Mutating a nanobody against a halobacterial polyketide cyclase/dehydrase

The target was a polyketide cyclase/dehydrase from Halobacteria, or possibly one domain of it: MATTTIEETHVSKVFVAADYRTVWEYITDPMNVPECYPNWTTSVAPEKRHYRGVGTRGDEFTMTPHLDEESGVVDFEIDAGSPVERPRSRLFAIDEHHCLLIHLAVRWEGVDDHGWQEHKRETDEDLGRMKRLVEIDS

The starting binder was a nanobody, numbered sequentially along its chain rather than by an antibody scheme: QLQLVESGGGLVQAGGSMRLSCAASGTIPGYIMGWHRQAPGKQRELVAKIRRDKPKYDDSVKGRFTISRDNTKNTVYLQMNSLKVEDTAVYYCAAIDLFGDLTEYWGQGTQVTVSS

Computed backbone of the complex, before any changes:
Amino acid sequence: MATTTIEETHVSKVFVAADYRTVWEYITDPMNVPECYPNWTTSVAPEKRHYRGVGTRGDEFTMTPHLDEESGVVDFEIDAGSPVERPRSRLFAIDEHHCLLIHLAVRWEGVDDHGWQEHKRETDEDLGRMKRLVEIDS
Amino acid sequence: QLQLVESGGGLVQAGGSMRLSCAASGTIPGYIMGWHRQAPGKQRELVAKIRRDKPKYDDSVKGRFTISRDNTKNTVYLQMNSLKVEDTAVYYCAAIDLFGDLTEYWGQGTQVTVSS
């Protein structure tokens, strides 16, 4: 049984020049996902208890937000018929006009080294894009 | 390359109304569309923008100006009511490619002059 190591995780982080409420409202709205993650999400639509998404390859998935504003928890549960994925993000106020947004990626079973390296790079790019979008929109 | 062309500017009396139009050379639903203005001797400032169906306005124009879009005509509008002399400026249409590399596109501008 392989032991879990730091190399099987990746933390992306960005400093966002906007107040906490502004960043929170943007990053917790699943309808913003296609503009934040254009490389893997084409569309998101609301349903009664979750959101339905379509990926860039035409695959369908459901997205369920798990949010706690006081603690800055932003976890979107992704169910695409495989083991359910739970990307984990945290938002921290640094001061009245700045936030730190972090995202934890954990390597999943079956991904090869190339795919894992690509995922880490894409996650960094996605957070950088989200920073820019929030700053443009604020 | 997206091209933007403003129209509808001109001279108007204070208290009057004017509607600006911005025709885009391509489809616009995937863009943040906006209006900026630059008064003589001042920096260009945001007036209004619209992301999908969510408009935002500078405080100085809230309640007086309305941004809207007609995606079938690839056109964005700025309805300006209750115009004031301080609204005098060159008004620029802007677009940001929301799903691409966030490239900004700008029009040439249209003059709005509000006389007392």

The site lay mainly on two helical stretches of the target, one bearing Y26, N32, P34 and E35, the other R129, R132, L133, I136 and D137. The binder's CDR2 loop brought K49, R51, R52, K54 and K56 to an acidic patch formed by target D29, E35 and D137. Its CDR3 loop laid I96, L98, F99 and L102 against the neighbouring surface. All structures and binding effects described here were computed, not measured.

Each step made one mutation in the baseline, meaning the best design up to that point. The first was L98F, at a CDR3 leucine that rested against target E35 and hydrogen-bonded through its backbone to target R129. Here the mutation lowered predicted binding. The variant could not be placed reliably on the target, so its contacts offered no explanation, though a rigid ring may have fitted less well than leucine.

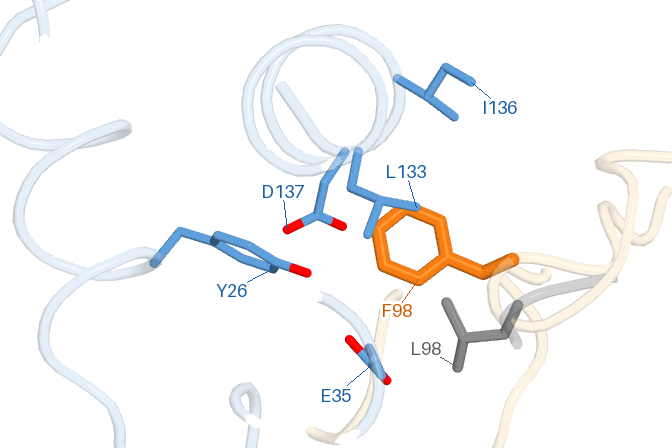
L98F, with the old side chain in gray, the new one in orange, and target Y26, E35, L133, I136 and D137 in blue. In every panel, a dashed line is a polar contact in that particular model; the description keeps to bonds found in a majority of the models.

Next came G100R, at a CDR3 glycine whose backbone also bonded to target R129. This binder was predicted to bind more weakly than the baseline. No dependable pose emerged. A long, positive side chain may have been unwelcome so near the target's arginine.

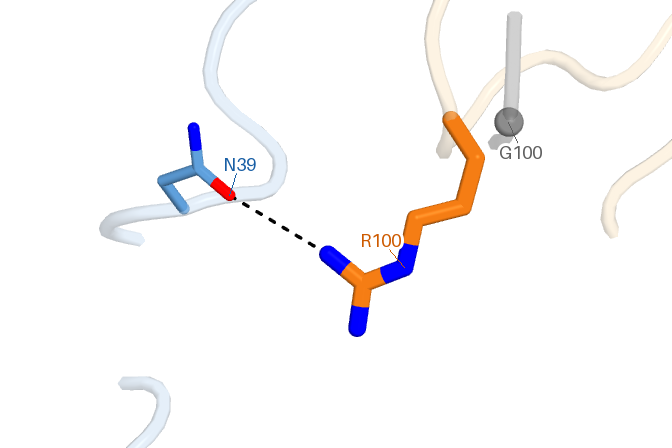
G100R beside target N39.

R52K exchanged one positive residue for another in CDR2, where the arginine made a hydrogen bond to target N32 and a salt bridge with target E35. The variant was expected to associate less readily than the baseline. Its placement was uncertain, but the result suggested that charge alone was insufficient: arginine's broad guanidinium group can bridge neighbouring partners more easily than lysine's amine.

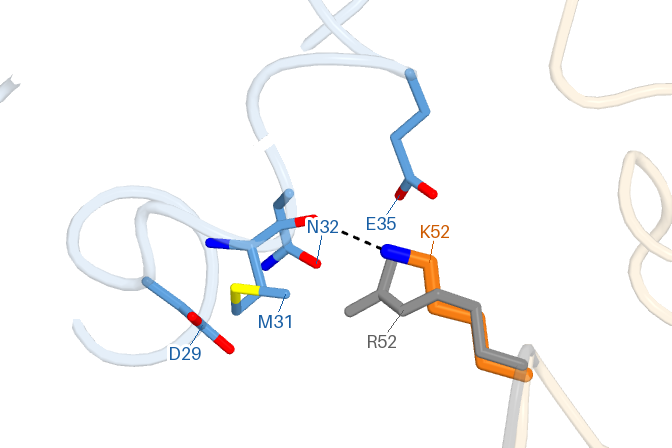
R52K with target D29, M31, N32 and E35.

F99R replaced a CDR3 phenylalanine that lay against target P34 and E35. Bearing this substitution, the binder was predicted to bind far more strongly, and it became the baseline. R99 kept that packing and added hydrogen bonds to the backbone of target P34, T41 and T42. Binder L98 also gained contact with target L133, and binder L102 with target I136. Arginine probably suited the spot because its stem could pack while its tip reached backbone carbonyls, to which phenylalanine has no polar group to offer.

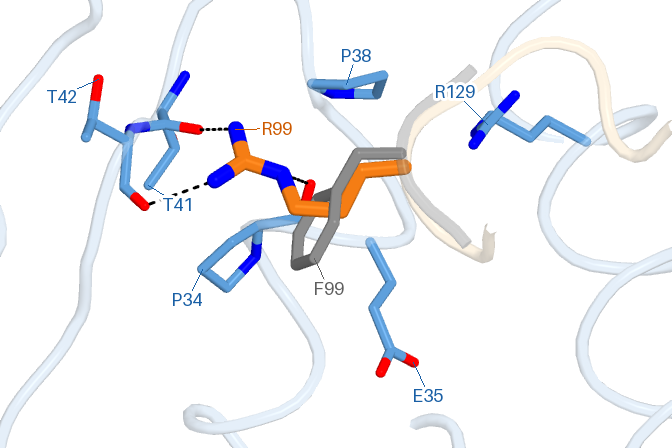
F99R with target P34, E35, P38, T41, T42 and R129.

R51E reversed a charge in CDR2. The arginine had touched target Y26, hydrogen-bonded to target N32 and formed salt bridges with target E35 and D137. Here the mutation sharply lowered modelled binding. No trustworthy pose was found, and repulsion between the new glutamate and those target acids was the likely cause.

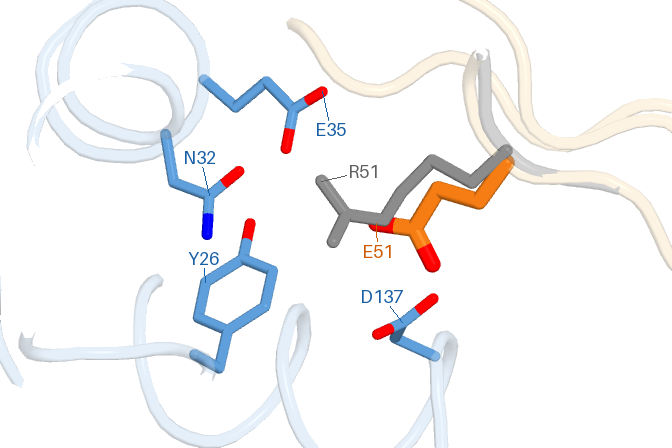
R51E, laid onto the earlier design's pose, with target Y26, N32, E35 and D137.

The next step evaluated K49Q, at a CDR2 lysine that hydrogen-bonded to the backbone of target I136, D137 and S138. This binder was computed to bind far more weakly than the baseline, and its position on the target was unresolved. Carbonyls at the end of a helix tend to welcome a positive charge, so a neutral amide was probably a poor substitute.

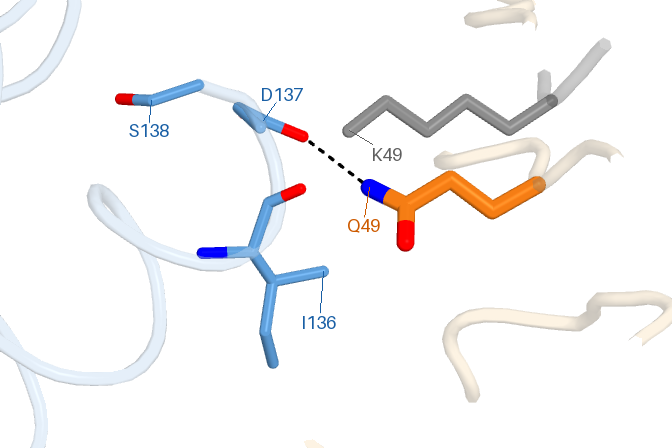
K49Q with target I136, D137 and S138.

K49Y put an aromatic ring in place of the same backbone-bonding lysine. The variant was predicted to associate much less readily than the baseline. Again there was no reliable structure to inspect. Tyrosine can donate a hydrogen bond, but like glutamine it lacks the charge that seemed to matter here.

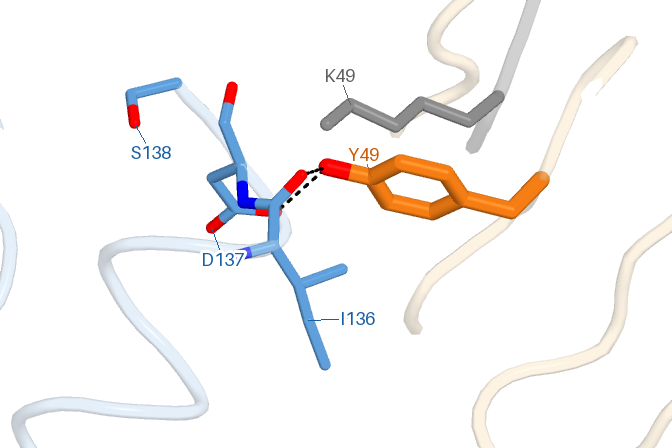
K49Y with target I136, D137 and S138.

L98W returned to the CDR3 leucine, which now touched target L133 as well as E35 and kept its backbone bond to target R129. With tryptophan there, the binder was expected to bind much less strongly. It settled into no convincing pose. Taken with L98F, this suggested that the space accommodated a branched aliphatic side chain better than a larger aromatic one.

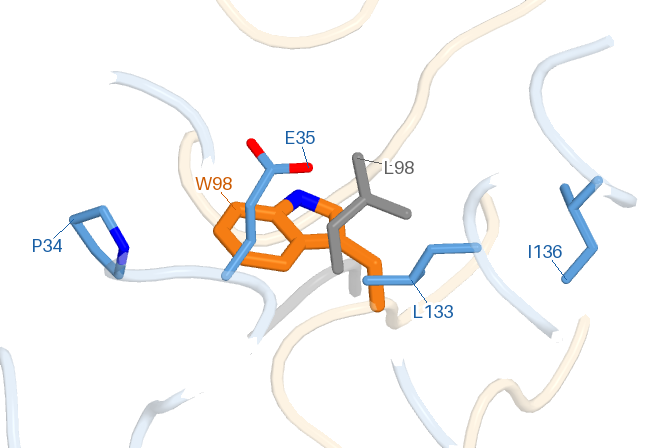
L98W with target P34, E35, L133 and I136.

G30N changed a CDR1 glycine that had no consistent contact with the target. Here the mutation raised predicted binding, and it joined F99R in the baseline. N30 made no lasting contact either, although binder R99 gained a hydrogen bond to the backbone of target P38. The contacts did not clearly explain the gain; replacing a flexible glycine may have steadied the loops indirectly.

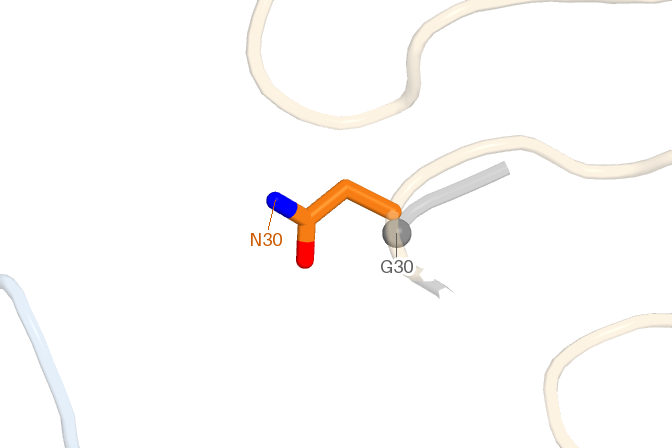
G30N, with no target residue close enough to be drawn.

K56N was evaluated next. This CDR2 lysine held target D137 through both a salt bridge and a hydrogen bond to its backbone. The resulting binder was modelled as binding more weakly than the baseline. N56 had no steady hold on the target, and binder L102 lost a contact with target R129. Asparagine was probably too short to reach the aspartate, and it had no charge to attract it.

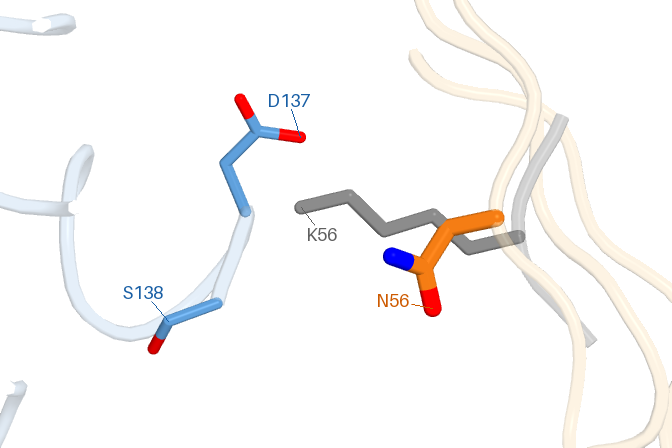
K56N with target D137 and S138.

R99H altered the CDR3 arginine, which by now lay against target P34 and P38 and bonded to the backbone of both, as well as that of target T41. The variant was predicted to associate less readily than the baseline. H99 rested on target P34 and E35 but made none of those hydrogen bonds, presumably because it lacked arginine's reach.

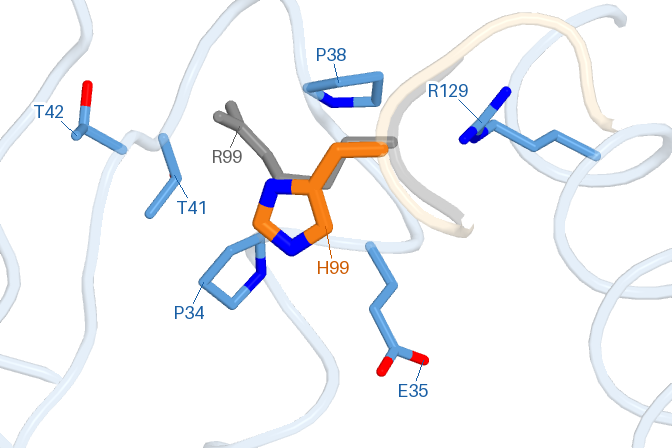
R99H with target P34, E35, P38, T41, T42 and R129.

G100R was then tried on the baseline carrying G30N/F99R, where the glycine backbone still bonded to target R129. Bearing the substitution, this binder was computed to bind far less strongly. R100 kept the backbone bond, but binder R99 lost its bond to target P38 and binder L102 lost contact with target R129. The added side chain seemed to disturb how its neighbours in the loop sat.

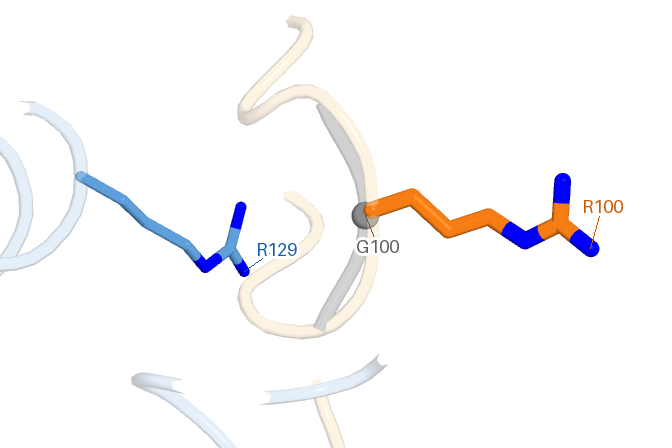
G100R beside target R129.

K49V placed a small hydrophobic residue where the CDR2 lysine bonded to the backbone of target I136, D137 and S138. Here the mutation greatly lowered predicted binding, and left no credible pose. Valine's side chain offers neither charge nor hydrogen bonds. Amide, aromatic and aliphatic replacements had now fared alike, pointing to a need for lysine's long reach and positive tip.

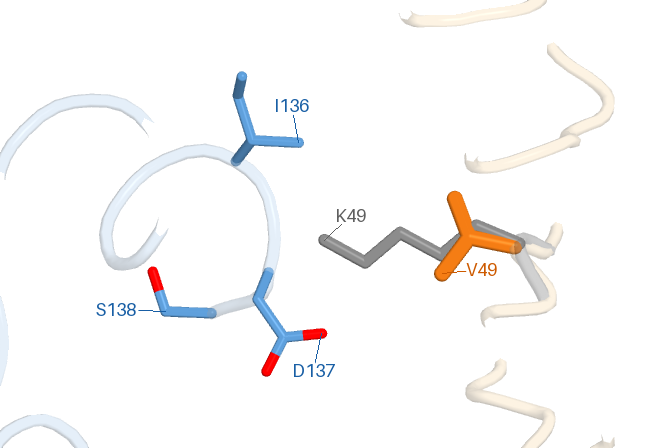
K49V, laid onto the earlier design's pose, with target I136, D137 and S138.

The following step evaluated G100W, putting the largest side chain on the glycine that bonded to target R129. This binder was expected to bind much more weakly than the baseline, and it could not be positioned with any certainty. Since neutral tryptophan and charged arginine both did harm, bulk or the loss of glycine's backbone freedom was a better explanation than charge repulsion alone.

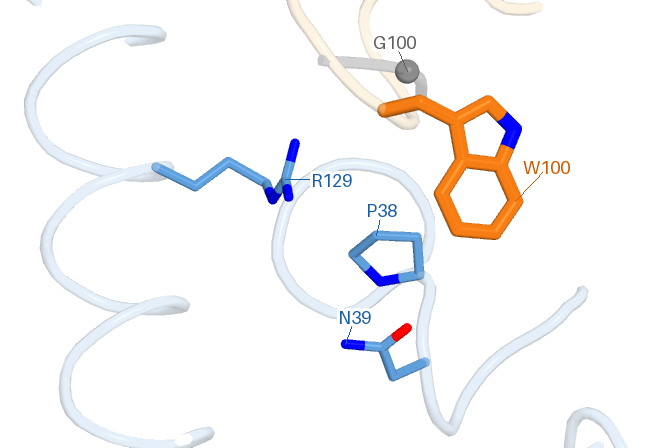
G100W with target P38, N39 and R129.

R99F restored the original phenylalanine in place of the arginine that bonded to the backbone of target P34, P38 and T41. The variant was predicted to associate far less readily than the baseline. F99 returned to lying on target P34 and E35, without the hydrogen bonds. Binder I32 lost contact with target I136, and binder L98 with target L133. Binder K49 gained packing against target D137 and binder K54 a salt bridge with target D29, but these apparently could not compensate. The reversal supported the idea that this position needed polar bonds as well as packing.

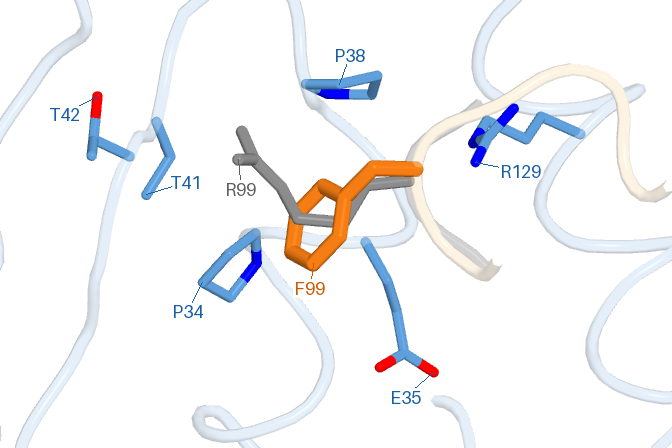
R99F with target P34, E35, P38, T41, T42 and R129.

I32M changed a CDR1 isoleucine that leaned on target I136. Bearing methionine, the binder was modelled as binding more strongly, and the baseline became G30N/I32M/F99R. M32 touched both I136 and D137 of the target, and the salt bridge between binder K54 and target D29, seen in the starting design, returned. The longer, unbranched side chain probably followed the end of the helix more closely.

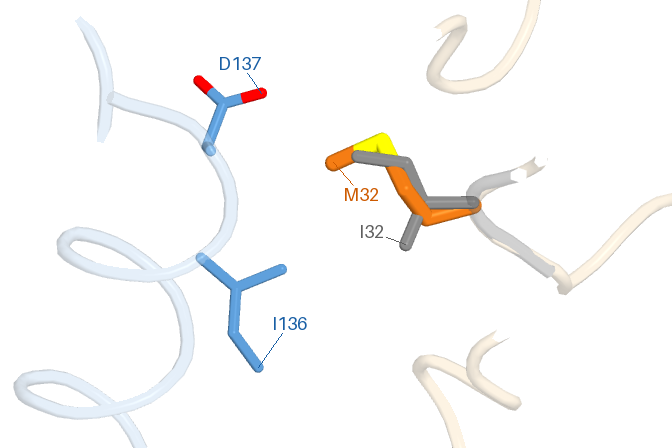
I32M with target I136 and D137.

R51Y replaced the CDR2 arginine that linked target Y26, N32, E35 and D137. Here the mutation lowered computed binding by a large margin. Y51 hydrogen-bonded to target E35 and lay against it and target L133, but its predecessor's salt bridges were gone and the binder shifted. Binder K49 lost its bonds to target I136 and S138, and binder M32 left target D137. New contacts, including binder M32 on target R132 and a salt bridge from binder K54 to target D137, did not appear to repay the loss. The arginine had probably helped set the whole pose.

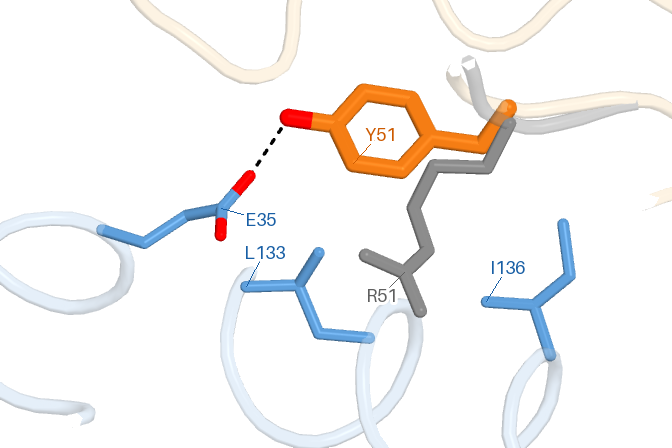
R51Y, with the old binder laid onto the new pose, beside target E35, L133 and I136.

R51W put a larger ring in place of the same arginine, between target E35 and D137. This binder was predicted to bind far more weakly than the baseline. W51 hydrogen-bonded to target E35 and touched target L133, and the pose again moved. Binder L98, L102 and E104 found new contacts with target R129, G128 and R132 respectively, while binder K49 and M32 suffered the same losses as with tyrosine. Glutamate and both rings lacked a positive group to join the target's acids, which was the simplest reading of all three results.

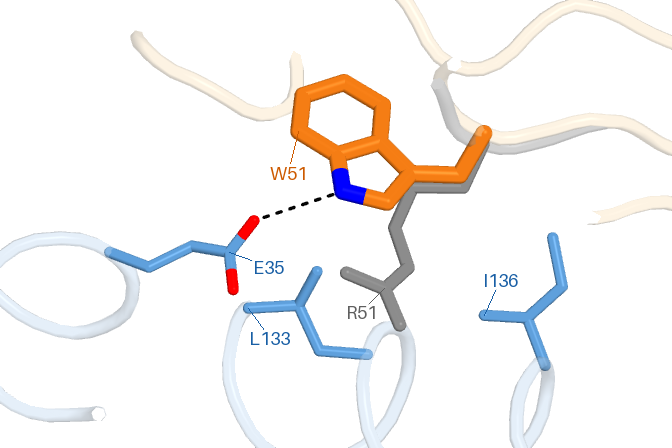
R51W, with the old binder laid onto the new pose, beside target E35, L133 and I136.

The best design overall was G30N/I32M/F99R, which had a confidently modelled interface and was predicted to bind far more strongly than the starting nanobody. Its sequence was: QLQLVESGGGLVQAGGSMRLSCAASGTIPNYMMGWHRQAPGKQRELVAKIRRDKPKYDDSVKGRFTISRDNTKNTVYLQMNSLKVEDTAVYYCAAIDLRGDLTEYWGQGTQVTVSS

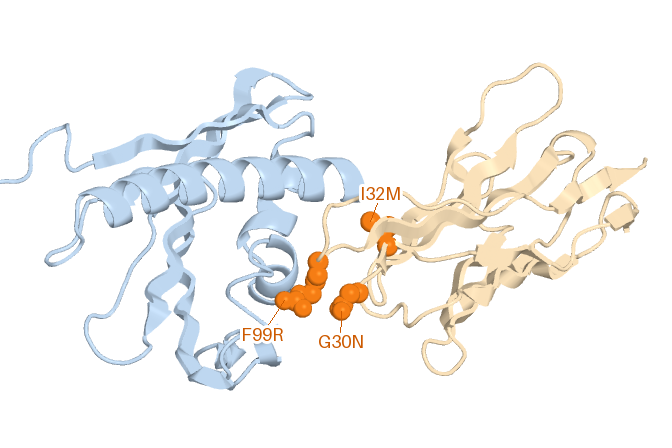
The whole final complex, with the target in pale blue, the binder in pale orange and the side chains changed by G30N/I32M/F99R as orange spheres.

For this target, the predictions favoured a positive CDR2 facing the acidic patch. That meant arginine at binder position 51 to span target E35 and D137, arginine over lysine at 52, and lysines at 49 and 56 to hold the end of the target's last helix. In CDR3 they favoured arginine at 99, long enough to reach the backbone of target P34, P38 and T41, flanked by leucine at 98 and glycine at 100. In CDR1 they preferred methionine at 32, against target I136 and D137, and asparagine at 30, whose benefit seemed indirect. Binder K54, I96 and L102 also sat in the interface but were never varied. The changes to avoid, by these predictions, were removing or reversing the positive charge at 49, 51 or 56, putting aromatic rings at 98 or 99, and adding a large side chain at 100.